Biochemist: The target is a CoA-binding domain protein from Alphaproteobacteria.

Target sequence: MTDQTKTALEQARRIAVVGYSANPARPSHRVAQFLQAAGYDVIAVNPGLAGQIHLGKPAVAQLSDIAGGVDLVDVFRASDAVPAIVDEVLDLDPRPQTLWLQLDITSPATQKAADAGIAVVEDRCTAIEYQRLFGAQRVTP

Starting minibinder sequence: QRFRFDPSNPRDFYDWIEEVTRNMTLDELREFYREAVRALAGDDSPFVSFFLFYLEWLIERKRRRQ

Here is the predicted structure of the unmutated complex.
Amino acid sequence: MTDQTKTALEQARRIAVVGYSANPARPSHRVAQFLQAAGYDVIAVNPGLAGQIHLGKPAVAQLSDIAGGVDLVDVFRASDAVPAIVDEVLDLDPRPQTLWLQLDITSPATQKAADAGIAVVEDRCTAIEYQRLFGAQRVTP
Amino acid sequence: QRFRFDPSNPRDFYDWIEEVTRNMTLDELREFYREAVRALAGDDSPFVSFFLFYLEWLIERKRRRQ
């Protein structure tokens, strides 16, 4: 389990934050900023923010709007939204290596992603696991 | 300091935090947060800042579940 989370964070270069919020009090905002400071290429995914500059680049409305794909999909959406997100992920080309559900987010639908060879992490915070595993050390090239 | 943190080995710190907070009530978690704020007062490092935010996140999660 720890090895899977470590592998996911070491392999990722580009991360999509699904449910990114422009409100700095929200977890999806704070975690996205942390990951960017850690050296990841972080893309905000939120239909309401599409086209606005967030994290130094335009936010997108959906995952399929990201040219070239992403390595890790970091989900801050409620658990009942996860089945649709899994279907979206499975339709991507290329597919991400990891589907990561943040704190308090789990869904049986993630089994479909796992069956397709995508690493699944649930109910964990990417920023906390990064710190737990690496401290302040950057993982990206 | 009551909240020991070794920046070269944060795994033990977060493992401890998860263990002690897992079964706290909302009131206990709020008091734990206040203790952390007092113990880490004056430490403006990005790590401490994010840790305090993480405790706020846990408090809000516990509140929603009640």

Structural biologist: All the structures and binding effects we discuss are computed, not measured.

Biochemist: How does D15A/F50E/Y54K in the binder change affinity for the target?

Structural biologist: The prediction is that it lowers it. In the parent, D15 on helix 1 forms a salt bridge with target R132. On helix 3, F50 lies against target R30, V31, F34, A127 and I128, and Y54 against target L103 and I128. The variant cannot be placed reliably, but charged side chains plausibly suit that largely hydrophobic surface poorly.

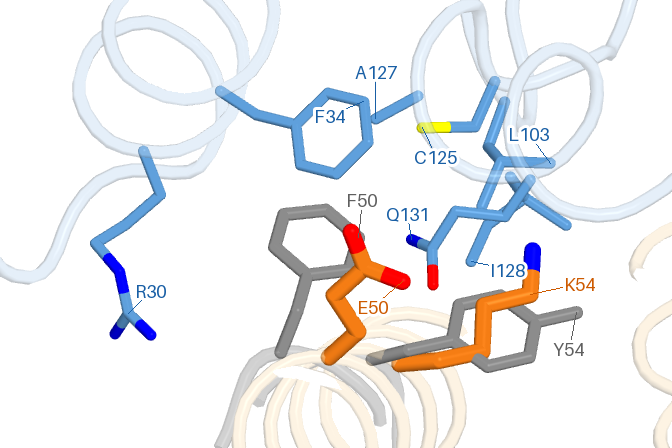
F50E and Y54K are overlaid on the parent's pose near target F34, L103 and I128, with old side chains gray, new ones orange and target residues blue. The close-ups each come from a single predicted structure, whose polar contacts are dashed; the discussion ignores those that don't recur across predictions.

Biochemist: Imagine a variant differing from the parent only by E18K/F47L/F53Y. How would its affinity compare?

Structural biologist: Much lower, by prediction. The parent's E18 pairs with target R124 and R132, so lysine could turn attraction into repulsion. Binder F47 rests on target Q131, and binder F53 on target P27 and R30. With no dependable pose, their replacements are hard to judge.

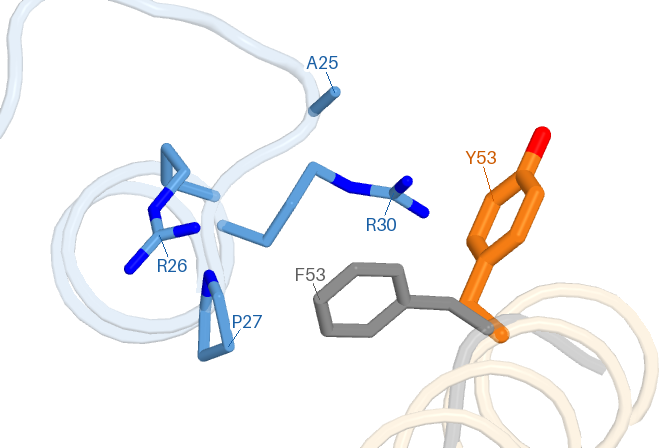
F53Y is overlaid on the parent's pose beside target P27 and R30.

Biochemist: Does D15Q/F50E/W57H do anything to binding at all?

Structural biologist: Yes, it is predicted to weaken it greatly. Binder position 15 again loses its charge, and position 50 again gains one. Histidine also shrinks W57, which spans target P27, V31, F76, L103 and C125. The new contacts are uncertain, though burying glutamate is a likely cost.

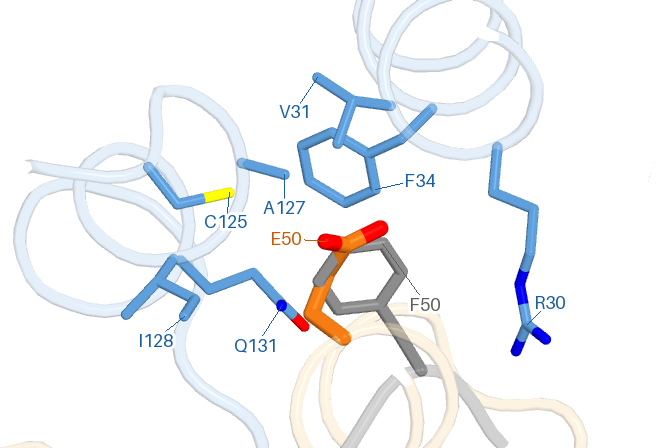
F50E is shown with target V31, F34, A127 and I128.

Biochemist: What does P10M/F47M/R65H do to affinity?

Structural biologist: Computed affinity falls sharply, and no trustworthy pose emerges. In the parent, P10 on helix 1 sits against target Q131, R132 and G135, F47 meets target Q131, and R65 pairs with target D104. Trading two rings for flexible methionines may loosen the fit, and mostly neutral histidine is a poor salt-bridge partner.

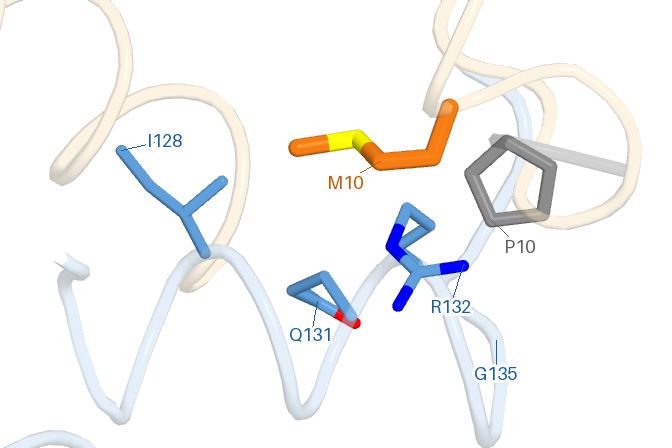
P10M is shown near target Q131, R132 and G135.

Biochemist: Suppose the only differences are Y14L/E18Q/R61E. How does that compare?

Structural biologist: Expected affinity is far below the parent's. Binder Y14 covers target I128 and Q131, and leucine offers less surface. E18Q removes the charge facing target R124 and R132, while R61E puts an acid where arginine meets target D104 and D123. Any of these could hurt, but the variant's placement is unresolved.

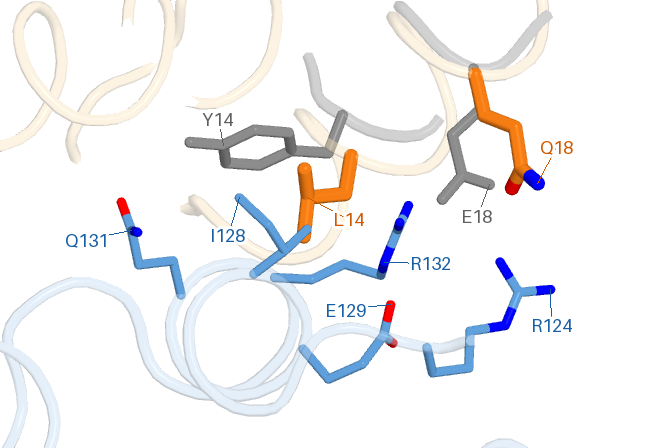
Y14L and E18Q are overlaid on the parent's pose near target R124, I128, Q131 and R132.

Biochemist: Does F47E/F50V/F53Y make any difference to binding?

Structural biologist: Yes, predicted binding is much stronger, and this becomes the parent. Binder position 47 switches from target Q131 to F34. The smaller V50 keeps hydrophobic contact with target F34 and A127, while Y53 retains target P27 and R30 and adds V31 and L103.

Elsewhere on the binder, P46 meets target F34, E56 forms a salt bridge with target R30, and W57 hydrogen-bonds to target D104. Binder E18, Y54 and W57 lose target R124, L103 and P27, respectively. Less bulk at position 50 may let helix 3 settle differently, but no substitution can take sole credit.

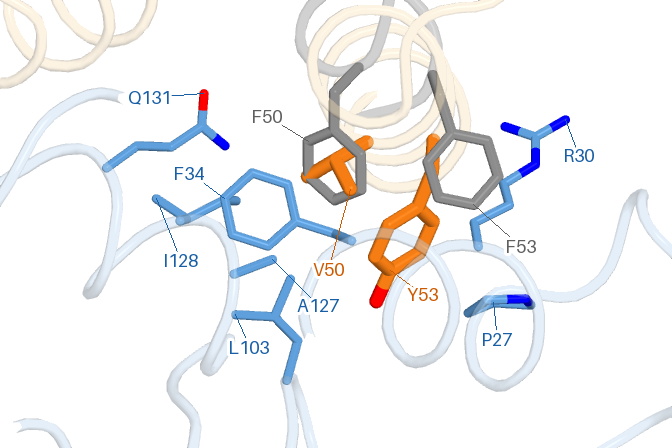
F50V and F53Y are shown with target P27, R30, F34, L103 and A127.

Biochemist: How does Y14M/P46V change the new parent's affinity?

Structural biologist: It is expected to lower it a great deal. Binder Y14 lies across target I128, Q131 and R132, whereas methionine only grazes I128 and R132. Binder V46 keeps target F34 and adds Q33, and binder E47 gains target Q131. Those gains apparently cannot offset losing the aromatic ring, though removing proline may also matter.

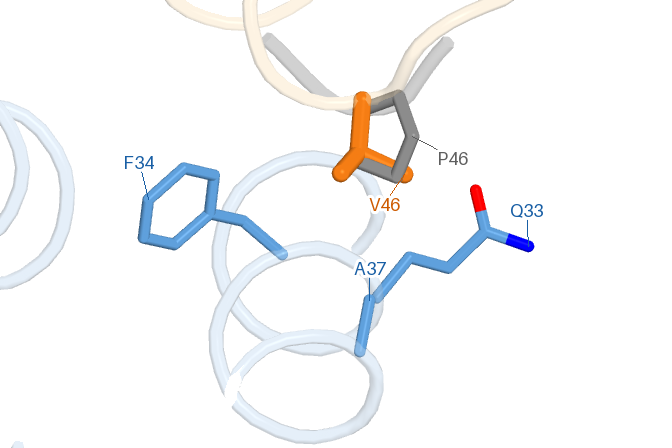
P46V is shown beside target Q33, F34 and A37.

Biochemist: Picture the parent with just E18R/L52I/E56Q. Where would its affinity stand?

Structural biologist: Far lower, as modelled. E18R replaces a salt bridge to target R132 with a like charge close by. E56Q gives up the salt bridge to target R30, and L52I loses a glancing contact there. Binder Y53 also leaves that arginine. Despite new contacts from binder R11, S49 and V50, the target's arginines seem to need acidic partners.

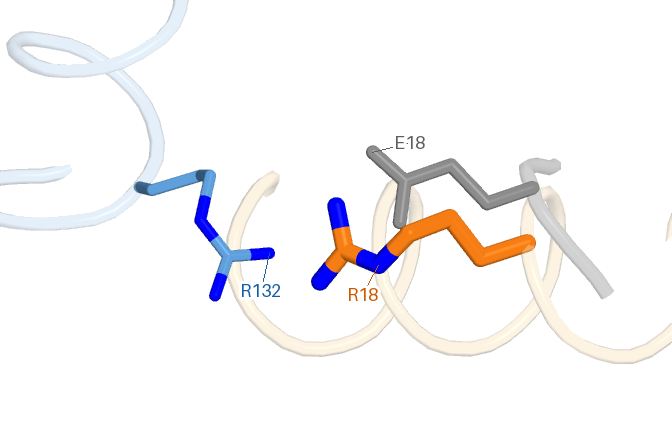
E18R is shown with target R132.

Biochemist: Does Y53F/Y54N affect binding?

Structural biologist: Yes, it greatly weakens predicted binding. Without its hydroxyl, binder residue 53 keeps target P27, R30 and L103 but loses V31. Binder N54 still meets target I128, though a small polar group probably covers it less well. Binder W57 also loses its hydrogen bond to target D104, and new interactions of binder Y14 and E47 with target Q131 do not appear to compensate.

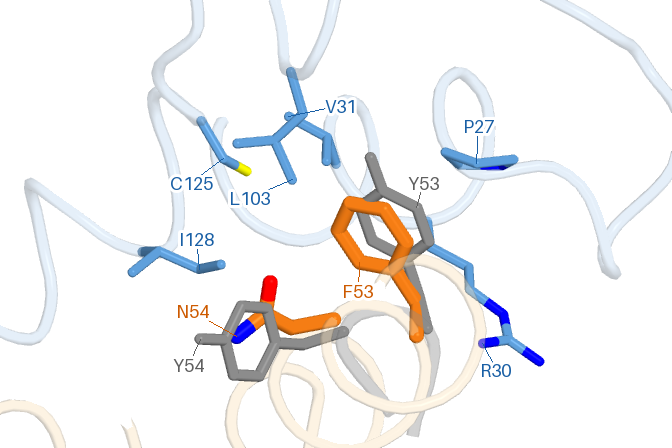
Y53F and Y54N are shown with target P27, V31, L103 and I128.

Biochemist: How does E47K/S49R change affinity?

Structural biologist: It leaves predicted affinity about the same, so the parent stays. Binder K47 rests on target F34 as glutamate does, suggesting that charge matters little there. Binder R49 keeps the backbone hydrogen bond to target R30, packs against it and adds a hydrogen bond to the backbone of target P24. Repulsion between the arginines, and binder Y53 losing target V31, may cancel those gains.

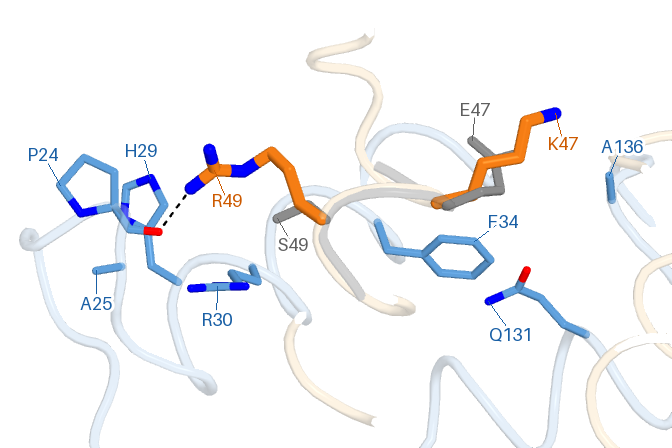
E47K and S49R are shown near target P24, R30 and F34.

Biochemist: Imagine P7H/L52R/Y53D instead. How would it compare with the parent?

Structural biologist: Its computed affinity is much lower. Binder D53 forms a salt bridge with target R30, but the ring's contacts with target P27, V31 and L103 disappear, as does binder E56's salt bridge. That looks like exchanging one ion pair for another while sacrificing packing. Binder H7, in a loop, only brushes target A136, and R52 makes no lasting contact.

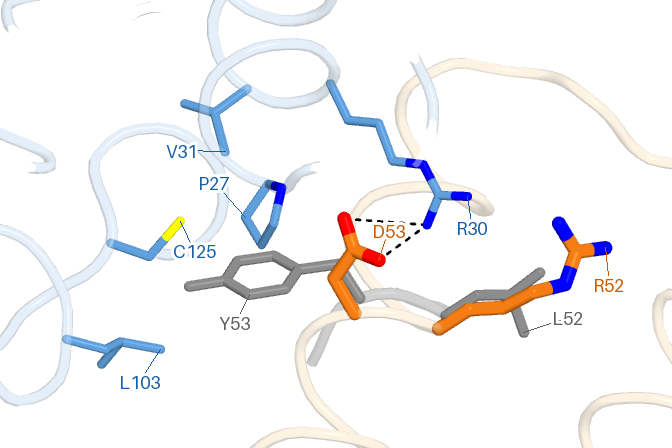
Y53D and L52R are shown with target P27, R30, V31 and L103.

Biochemist: Does D15N/P46Q/V50Y do anything to binding?

Structural biologist: Yes, it is predicted to weaken it severely, leaving no reliable pose. D15N removes a charge paired with target R132, and P46Q puts a polar side chain where proline meets target F34. Tyrosine may be too large for the space binder V50 occupies beside target F34 and A127.

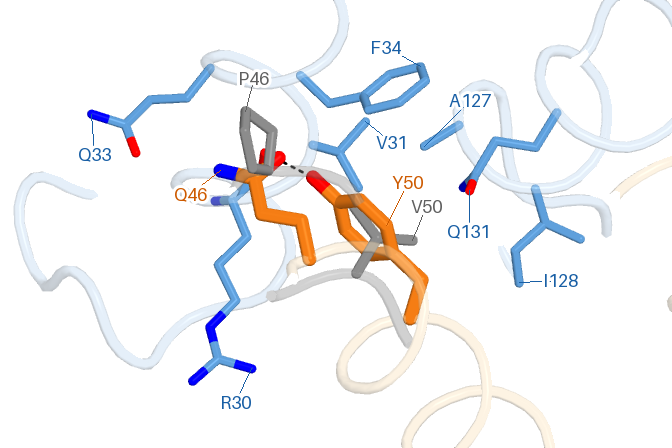
V50Y and P46Q are shown near target Q33, F34 and A127.

Biochemist: What happens to affinity with E56F/R64L?

Structural biologist: It drops in the prediction. The parent's E56 and R64, both on helix 3, form salt bridges with target R30 and D104, respectively. Neither hydrophobic replacement finds a steady partner, which suggests these sites favor complementary charges. The binder also shifts, with its V50 taking over from Y53 against target V31.

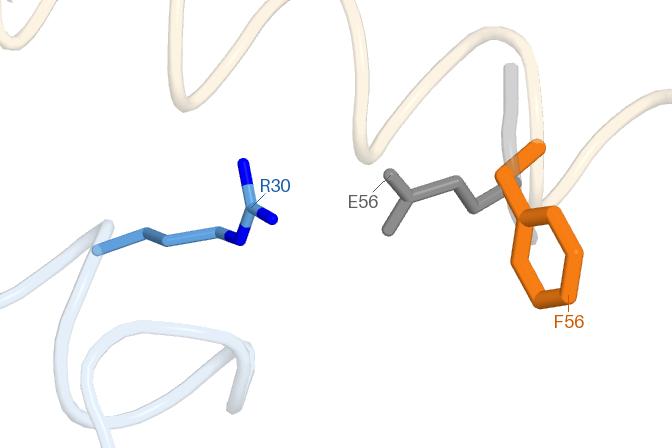
E56F is shown with target R30.

Biochemist: If only R11Q/E18R separates a variant from the parent, how do they compare?

Structural biologist: The variant's expected affinity is far lower. Both parent residues engage target R132, R11 by packing and E18 by a salt bridge. The new arrangement is uncertain, but charge reversal at binder position 18 is again a reasonable suspect.

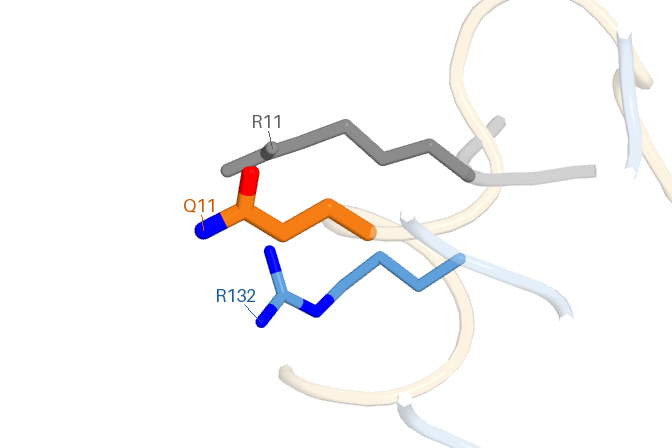
R11Q is shown with target R132.

Biochemist: Does Y14D/E47V/E56L alter binding at all?

Structural biologist: Yes, modelled binding is much weaker. Binder D14 merely skims target R132, without tyrosine's broad coverage. Binder V47 keeps target F34, but L56 cannot pair with target R30. The pose shifts, and binder R11 and D15 lose their hold on target R132. Although binder V50 gains target I128 and binder R61 pairs with target D104, helix 1 seems to lose much of its grip.

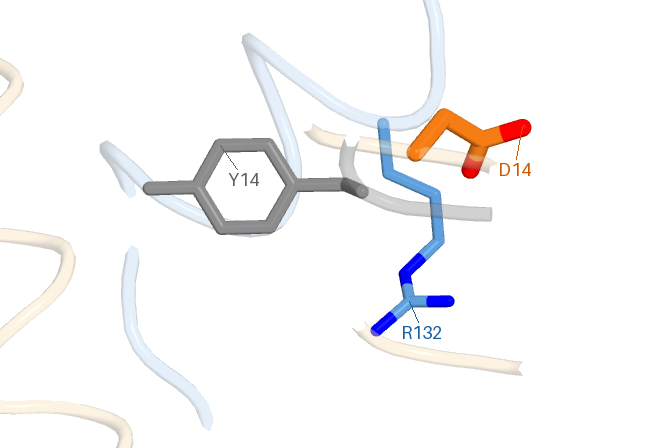
Y14D is shown near target R132, with the parent overlaid on the variant's pose.

Biochemist: How does P10G/R11K/E18K change affinity?

Structural biologist: It is predicted to lower it substantially. Binder positions 10 and 11 lose their contacts with target G135 and R132. The binder adopts a different pose, with K18 pairing with target D123 in place of R132. Lysine thus finds an acid, but apparently at the expense of helix 1's original fit.

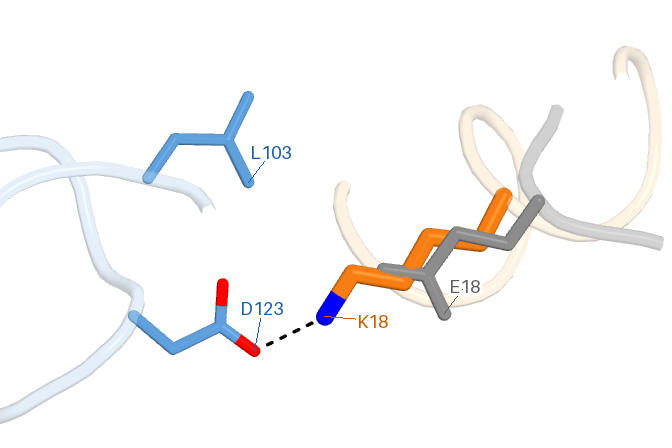
E18K is shown near target L103 and D123, with the parent overlaid on the variant's pose.

Biochemist: Imagine the parent carrying only P7L/W57H. How would its affinity compare?

Structural biologist: Higher, by prediction, so both substitutions are kept. Like tryptophan, binder H57 lies against target L103 and D104 and hydrogen-bonds to D104. Binder L7 loses proline's faint contact with target G135, while binder V50 gains target I128. A smaller, more polar ring may suit a site beside an acid, but the contacts do not clearly explain the gain.

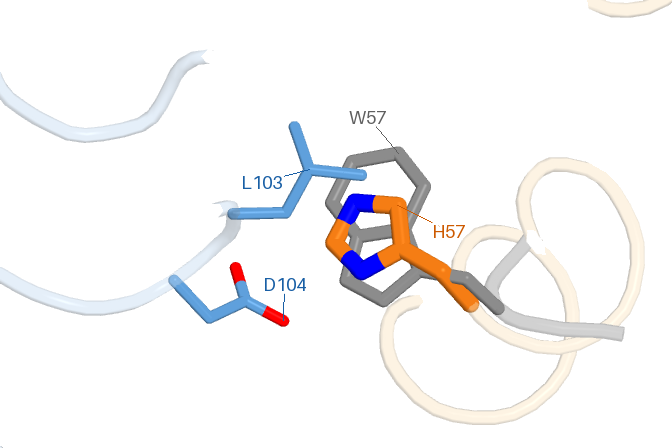
W57H is shown beside target L103 and D104.

Biochemist: Which design comes out best overall?

Structural biologist: That one, which carries P7L/F47E/F50V/F53Y/W57H relative to the start. Its predicted binding is far better than the starting design's, and its interface is modelled with confidence.

Final sequence: QRFRFDLSNPRDFYDWIEEVTRNMTLDELREFYREAVRALAGDDSPEVSVFLYYLEHLIERKRRRQ

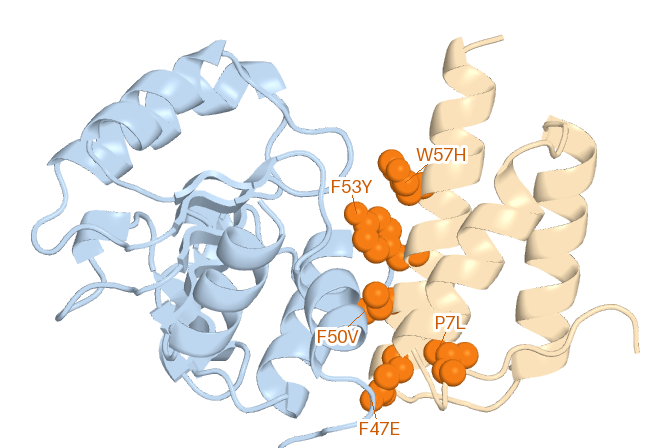
The final complex is shown with the target pale blue, the binder pale orange and side chains that differ from the start as orange spheres.

Biochemist: What does this target want from a binder?

Structural biologist: The predictions favor a hydrophobic center flanked by complementary charges, though each position's role is inferred from grouped substitutions. On helix 1, they favor aromatic Y14 against target I128, acidic D15 and E18 around target R132, and P10 and R11 packing alongside.

On helix 3, they favor compact, nonpolar V50 against target F34, A127 and I128, with P46 also on F34. Binder Y53 covers target P27, R30, V31 and L103, and binder Y54 covers target I128. At the edges, target R30 takes a salt bridge from binder E56 and hydrogen bonds from S49, while target D104 takes a hydrogen bond from binder H57 and a salt bridge from R64. Binder position 47 appears to tolerate either charge, although its glutamate pairs with target R138 in the final model.

The predictions argue against a positive charge at binder position 18, a charged or bulky residue at 50, losing the aromatic rings at 14, 53 or 54, and neutralizing the acids that face target R30 and R132.